Target, a copper-binding protein from Pseudomonadota (possibly a single domain of it): MTATLKLAAALAALAIVPASSHAHHSFAMFDQQNERWIEGTVAEFQWTNPHTFIQVSVQQNGRAVVWSLEGGSPNILSRNGWRRTALQPGDKVRILLYPLRNGQPGGTFVEVHKEDGSVYYYHG

Starting nanobody, numbered sequentially along the chain: QVQLVESGGGLVQAGGSLRLSCAASGFILSNARVHWYRQAPGKEREWVAAISGGGGFTHYADSVKGRFTISRDNAKNTVYLQMNSLKPEDTAVYYCNVFQMLSLDDPLHYWGQGTQVTVSS

Predicted complex (target, then binder):
Amino acid sequence: MTATLKLAAALAALAIVPASSHAHHSFAMFDQQNERWIEGTVAEFQWTNPHTFIQVSVQQNGRAVVWSLEGGSPNILSRNGWRRTALQPGDKVRILLYPLRNGQPGGTFVEVHKEDGSVYYYHG
Amino acid sequence: QVQLVESGGGLVQAGGSLRLSCAASGFILSNARVHWYRQAPGKEREWVAAISGGGGFTHYADSVKGRFTISRDNAKNTVYLQMNSLKPEDTAVYYCNVFQMLSLDDPLHYWGQGTQVTVSS
């Protein structure tokens, strides 16, 4: 954590939310014992460091809710057969995930099943 | 170090039953998702069933639904596959497969060596 001491000068800096690096350090936020399936449409596949994300639009109670699903680095995923082109906006998917313990729409993805029958496993 | 050992396979007549076990050593199964896969000669490996780490969620391939039951006994560090109403097409080597994430960058993934199931007509 290298948050600059500029933050000490003012709380006017709205941007200090280091969520992604903390997600790497705090895997306990995911509930690995109570897996969940969601079905939806890929809104974005963020192929970024240090962590990747799948944003999935899921219909819940007549509304679209975006689930933010986190994975490890591109290096981890690439070793396990993923590429930045594995998912595209508009892909219809069914995803096995470990949900956030706080109940918000999100978690870490484990298996991504595409409409054409192809499957991407976190472990390859 | 880590070992998964399947057992309980054998030769059985169509309509019969077998109970497969997947016992883990060097690894605690209670937080791990466990799958059964099978592979018949000359065919691709096929997913059969899965059970969540907590044991509250089970899933089955359509070809076995209603006939096979996956369960776990965490005290024995073992997962079971009860196979009833067996058919010749269930003939395969059955493998257990364990997945657990220690962190986003450290997924653990292990296979057993398999147990043969042969169903005669």
């Amino acid at each position: 954590m290298t948050a600059t001491l500029k933050l000490a000068a003012a709380l006017a800096a709205l941007a200090i939310v280091p969520a992604s690096s903390h997600a790497h350090h705090s895997f306990a936020m995911f509930d690995q014992q109570n897996e969940r399936w969601i079905e939806g449409t890929v809104a974005e596949f963020q192929w970024t460091n240090p962590h990747t994300f799948i944003q999935v639009s899921v219909q819940q109670n007549g509304r679209a809710v975006v689930w933010s699903l986190e994975g490890g680095s591109p290096n981890i995923l690439s070793r396990n057969g993923w590429r930045r082109t594995a998912l595209q906006p508009g892909d219809k998917v069914r995803i096995l995930l470990y949900p956030l313990r706080n109940g918000q729409p999100g978690g870490t993805f484990v298996e991504v099943h595409k409409e054409d029958g192809s499957v991407y496993y976190y472990h390859g | 170090q880590v070992q998964l050992v399947e057992s309980g396979g054998g030769l059985v007549q169509a309509g019969g039953s077998l109970r497969l076990s997947c016992a883990a050593s060097g690894f605690i199964l209670s937080n791990a998702r466990v799958h059964w896969y099978r592979q018949a000669p000359g065919k691709e490996r096929e997913w059969v069933a899965a059970i969540s780490g907590g044991g509250g969620f089970t899933h089955y391939a359509d070809s076995v639904k209603g006939r096979f039951t996956i369960s776990r006994d965490n005290a024995k560090n073992t997962v079971y596959l009860q196979m009833n109403s067996l058919k010749p097409e269930d003939t395969a080597v059955y493998y257990c497969n364990v997945f657990q994430m220690l962190s986003l960058d450290d997924p653990l993934h292990y296979w057993g060596q398999g147990t043969q199931v042969t169903v005669s007509s």

The site on the target combined a polar loop, Gln32 to Glu35, with an aromatic patch formed by Phe27, Tyr98, Tyr122 and His123. The nanobody's CDR1 and CDR2 met the polar loop, while CDR3 covered the aromatics and reached toward His51 and the stretch from Glu70 to Ile76. All structures and outcomes here came from a structural model, so they are plausible predictions that no experiment has checked.

Step 1 combined Ser30→Thr in CDR1 with Met101→Pro in CDR3, and was predicted to destabilize the complex severely. Ser30 had made a backbone hydrogen bond to target Gln33. Met101 had rested against the target's Phe27, Tyr98 and Tyr122, with its backbone bonded to Gln32. The variant had no reliable placement. Proline lacks both methionine's reach and a backbone NH, making it the likelier culprit, though neither substitution was tested alone.

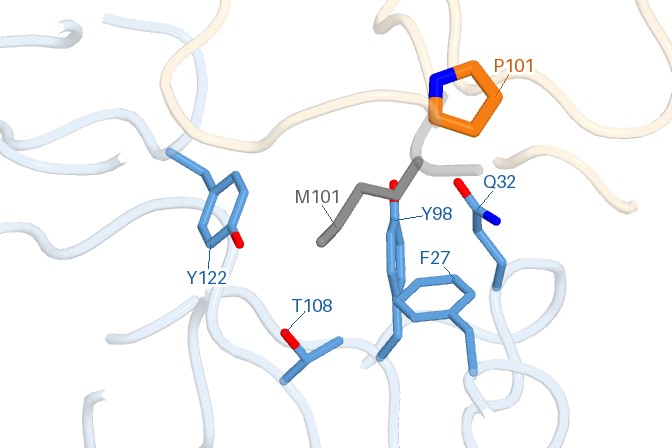
Met101→Pro overlaid on the earlier pose near Phe27, Gln32, Tyr98 and Tyr122, with the old side chain gray, the new one orange and target residues blue. Throughout, dashed lines are the polar contacts of just the one model drawn; the text follows the consensus of the predictions, so the two can differ.

Step 2, Ser103→Lys in CDR3, made the modelled interaction much weaker. The serine had only grazed target Phe27, yet with lysine the model could not settle on a binding mode. A long, charged side chain may not have fitted this part of the loop.

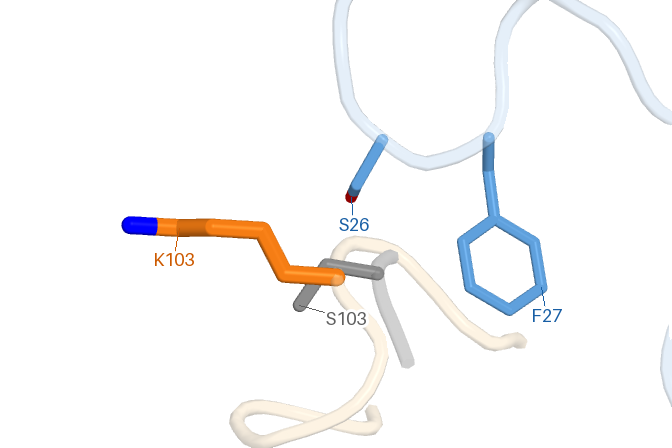
Ser103→Lys beside target Ser26 and Phe27.

Step 3 made two CDR1 substitutions, Asn31→Ser and Arg33→Met, and predicted binding fell sharply. Asn31 had hydrogen-bonded to target Gln33, while Arg33 had formed a salt bridge with target Glu35 and leaned on Leu96. No dependable pose emerged. Methionine cannot supply the charge and serine is shorter than asparagine, so either could have mattered.

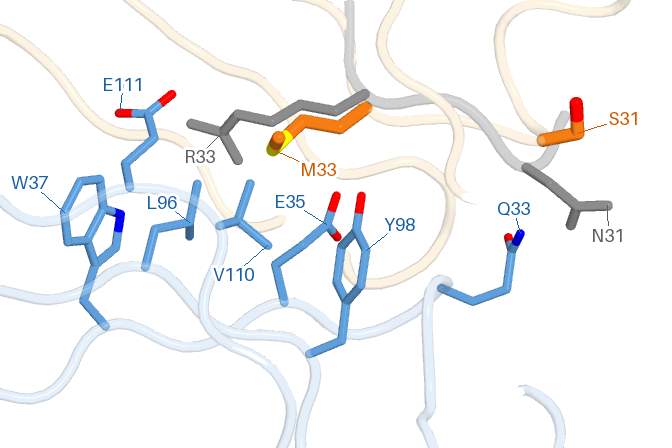
Arg33→Met and Asn31→Ser near target Gln33, Glu35, Leu96 and Glu111.

In step 4, Ser103→Gly and His109→Tyr, both in CDR3, were predicted to stabilize the complex. Glycine still just brushed target Phe27. Tyrosine gave up the histidine's hydrogen bond to target His123 but stayed packed against it. The contacts did not explain the gain, which might have come from a more accommodating backbone or a broader ring. Both substitutions were carried forward.

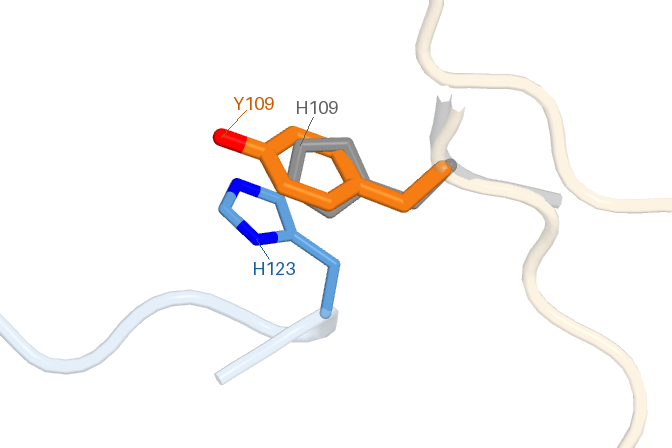
His109→Tyr next to target His123.

With Asp105→Tyr in CDR3, step 5 gave a weaker modelled interaction than the best design so far. The aspartate had hydrogen-bonded to the backbone and side chain of target Ser73 and touched Ile76. Tyrosine lost these and made a backbone hydrogen bond to target Tyr122. Nearby, binder Asp106 gained a salt bridge to target Arg79 and binder Pro107 reached His123, while binder Leu104 left Phe30. The new contacts apparently did not make up for a compact acceptor at Ser73.

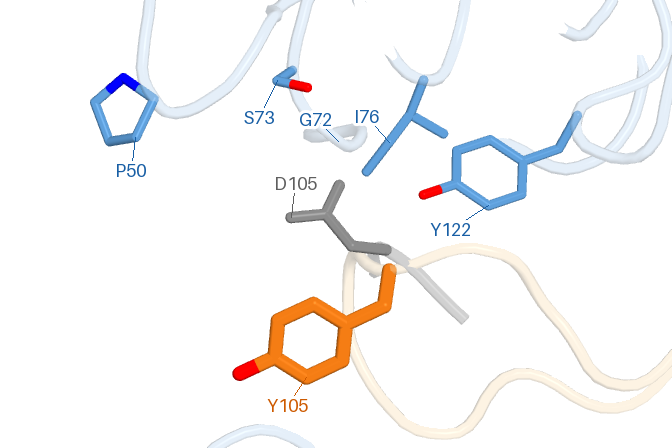
Asp105→Tyr near target Ser73, Ile76 and Tyr122.

Step 6 paired Leu104→Ile with Tyr109→His and was predicted to weaken binding greatly. Leu104 had nestled among the target's Phe27, Phe30, His51, Glu70 and Gly71, with a backbone hydrogen bond to Tyr122, and Tyr109 had lain against His123. The variant could not be placed with confidence. Since the starting design had docked with His109, suspicion fell on isoleucine, which branches closer to the backbone than leucine.

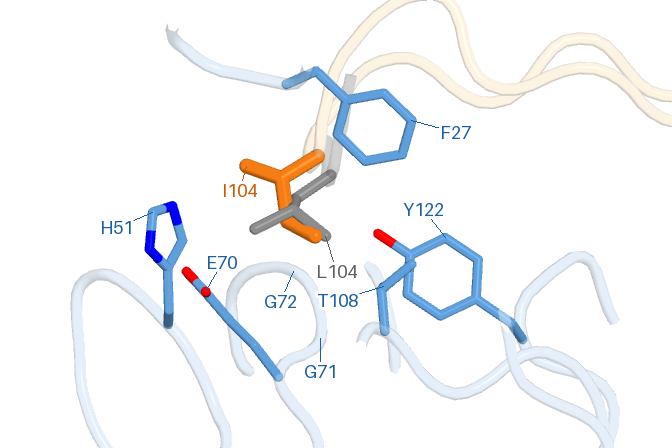
Leu104→Ile among target Phe27, His51, Glu70, Gly71 and Tyr122.

Gly103→Val and Asp105→Gln came together in step 7, and the modelled complex became far less stable. No convincing pose remained. Valine added bulk where glycine had skimmed target Phe27, and glutamine put a longer, neutral side chain in place of the aspartate that held target Ser73. Either could have disturbed CDR3.

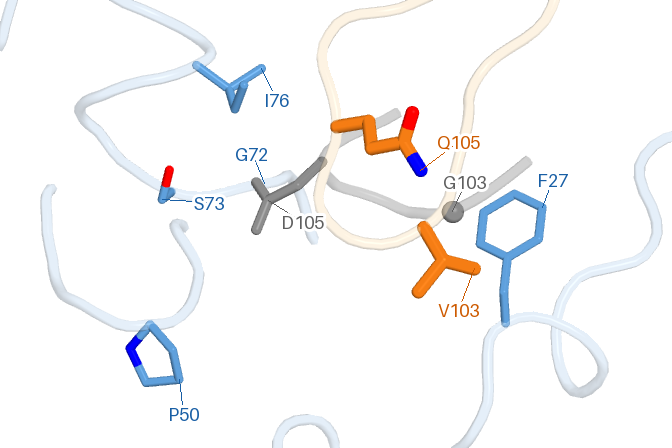
Asp105→Gln and Gly103→Val overlaid on the earlier pose near target Phe27, Ser73 and Ile76.

Step 8, Phe57→Ser in CDR2 plus Tyr109→His, brought a large drop in predicted binding. Phe57 had covered target Asn34 and Glu35, whereas serine hardly reached Glu35. Histidine kept the packing on target His123 and restored the hydrogen bond, but binder Ser30 lost its backbone bond to target Gln33. Removing the ring at 57 probably loosened the hold on the polar loop, although the reversion at 109 may have contributed.

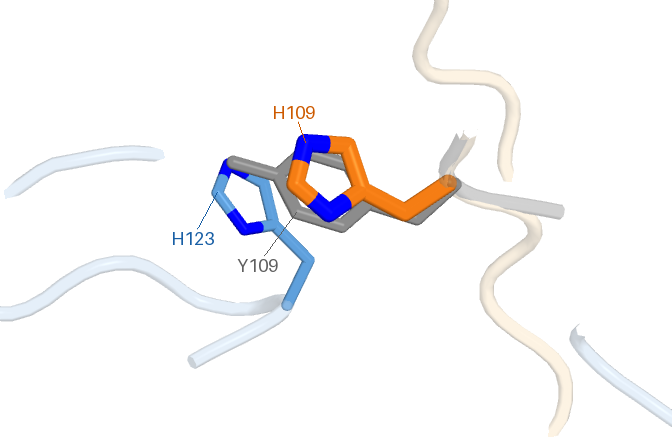
Tyr109→His beside target His123, with the old binder overlaid on the new pose.

For step 9, Ser52→Ile in CDR2 and Leu104→Asp, the modelled interaction was much weaker. Ser52 had sat against target Glu35, and Leu104 had filled the space by target Phe27, His51 and Glu70. The model found no trustworthy arrangement. Aspartate could have been repelled by Glu70, and isoleucine could have crowded Glu35.

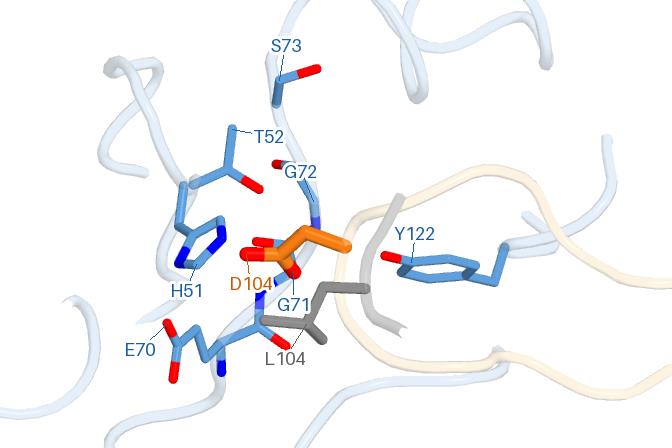
Leu104→Asp overlaid on the earlier pose near target His51, Glu70, Gly71 and Tyr122.

Step 10 tried Gly54→Asn in CDR2, which was predicted to destabilize the complex. Glycine had bonded backbone to backbone with target Gln33. Asparagine still hydrogen-bonded to that residue and added packing against it, so the contacts alone did not account for the decline. The turn may have favored a backbone shape that glycine adopts more easily.

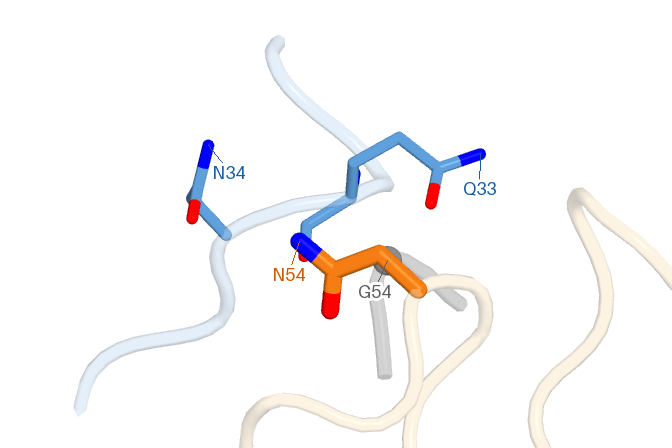
Gly54→Asn beside target Gln33 and Asn34.

Tyr109→Asp, in step 11, was predicted to weaken binding substantially. Aspartate still touched target His123, as tyrosine had. Plausibly the contact called for a ring, which histidine and tyrosine both offer, and a small charged group was a poor replacement.

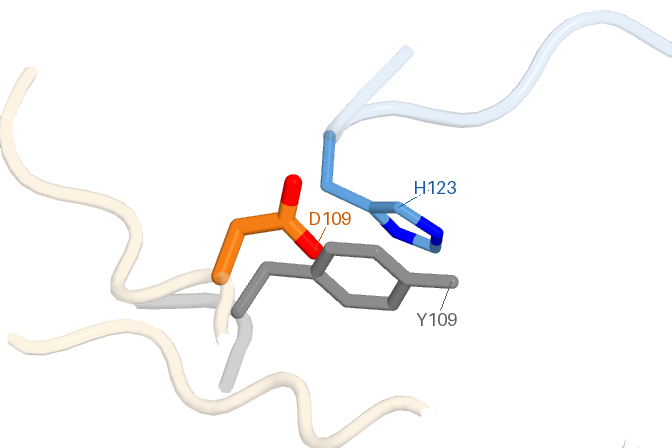
Tyr109→Asp next to target His123.

Step 12 introduced Phe57→Tyr and the CDR3 substitution Pro107→Ile, and the modelled interaction got stronger. Tyrosine kept the ring against target Asn34 and Glu35. Isoleucine retained the proline's contact with target Tyr122 and extended to His123, although binder Phe99 slipped off target Tyr98. Wider hydrophobic coverage may have helped, as may a more polar ring on the polar loop. The pair joined the best design so far.

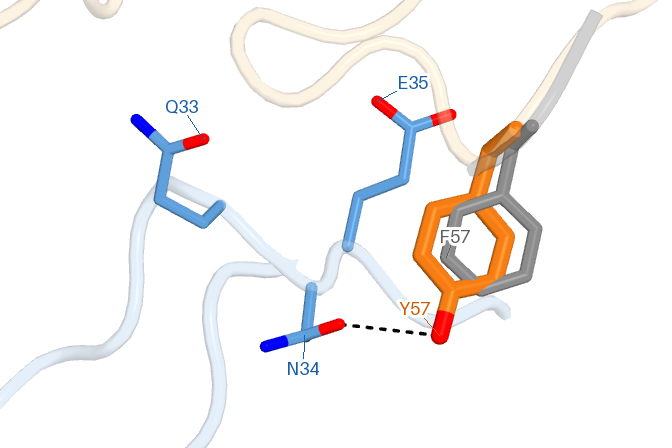
Phe57→Tyr near target Gln33, Asn34 and Glu35.

In step 13, Leu29→Phe in CDR1 was predicted to strengthen binding. Neither side chain made lasting contact with the target. Elsewhere, however, binder Arg33 packed against target Glu35, Gly54 recovered its backbone bond to target Gln33, and Phe99 returned to target Tyr98. The larger residue may have acted indirectly by bracing the loops from within. It was kept.

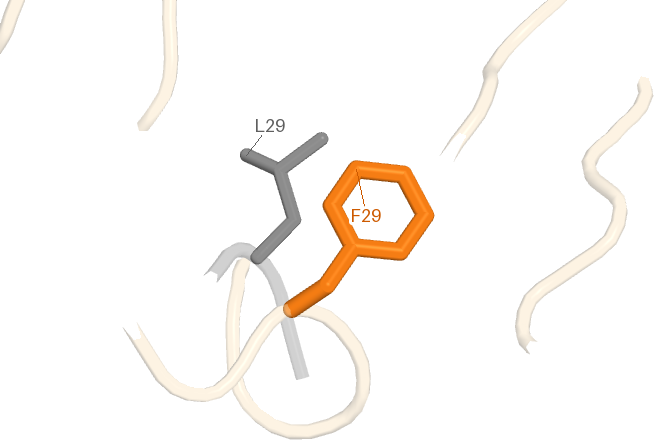
Leu29→Phe, with no target residue close enough to be drawn.

Step 14 combined Arg33→Lys with Gly53→Tyr in CDR2, and the complex was predicted to be far less stable. Arginine had bridged the target's Glu35 and Glu111 and packed against Glu35 and Leu96; lysine kept only the Glu35 salt bridge. Tyrosine pressed on target Gln33, which glycine had scarcely met. Meanwhile, binder Asn31 and Gly54 lost their bonds to Gln33, and Ser52 left Glu35. Lysine's smaller charged tip, the tyrosine's bulk, or both could have unsettled this network.

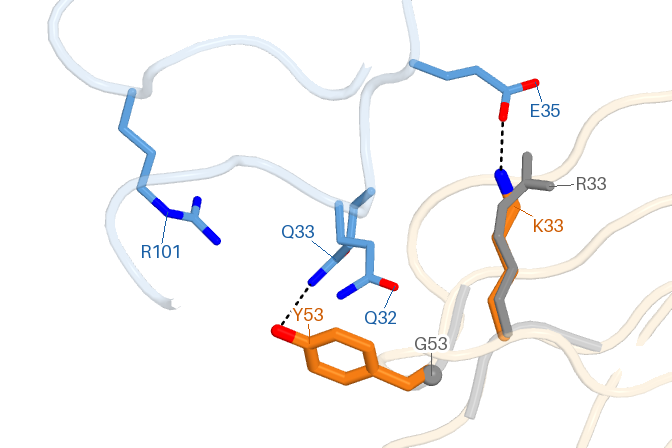
Arg33→Lys and Gly53→Tyr near target Gln32, Gln33 and Glu35, with the old binder overlaid on the new pose.

Step 15, Arg33→Asn with Leu104→Thr, made the modelled interaction much weaker. No credible pose was found. Asparagine lacked the charge and length with which arginine had engaged target Glu35 and Glu111, and threonine offered less hydrophobic surface to target Phe27 and His51. Their effects could not be separated.

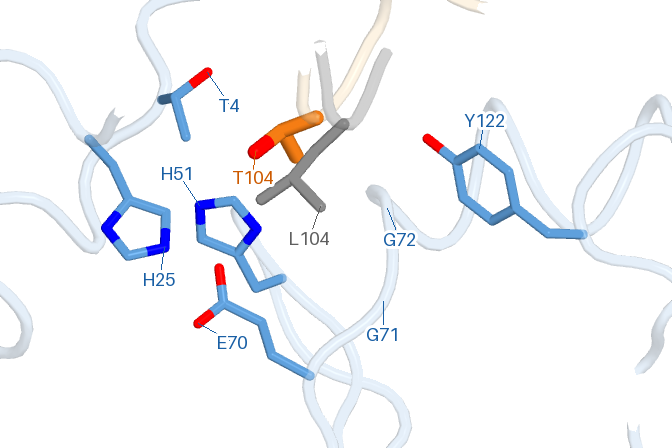
Leu104→Thr near target His51, Glu70, Gly71 and Tyr122.

The best design overall came from step 13 and carried Leu29→Phe, Phe57→Tyr, Ser103→Gly, Pro107→Ile and His109→Tyr. Its interface was modelled with confidence, and its predicted binding was far stronger than the starting design's.

Final sequence: QVQLVESGGGLVQAGGSLRLSCAASGFIFSNARVHWYRQAPGKEREWVAAISGGGGYTHYADSVKGRFTISRDNAKNTVYLQMNSLKPEDTAVYYCNVFQMLGLDDILYYWGQGTQVTVSS

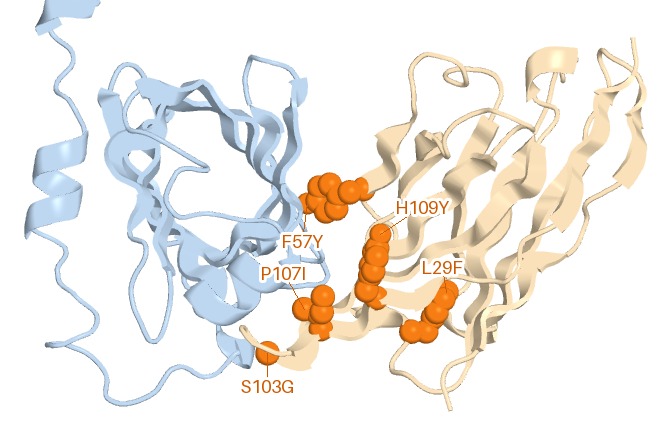
The whole final complex, with the target pale blue, the binder pale orange and the side chains that differ from the start as orange spheres.

On the target's polar side, the predictions favored binder Arg33 spanning Glu35 and Glu111, an aromatic ring at 57 over Asn34 and Glu35, and glycine at 54 against Gln33. Binder Asn31, Ser52 and His59 completed that network, with Phe29 apparently supporting it from behind.

On the aromatic side, they favored hydrophobic binder residues: Phe99 and Met101 on the patch around target Tyr98 and Tyr122, Leu104 beside Phe27 and His51, and Ile107 and Tyr109 against His123. A small residue at 103 and Asp105 bonded to target Ser73 also suited the site. The clearest things to avoid were lysine at 103, aspartate at 109, tyrosine at 105 and asparagine at 54. Every variant that replaced Arg33, Met101 or Leu104 also fared much worse, though always alongside another substitution, so the case for keeping those residues was less direct.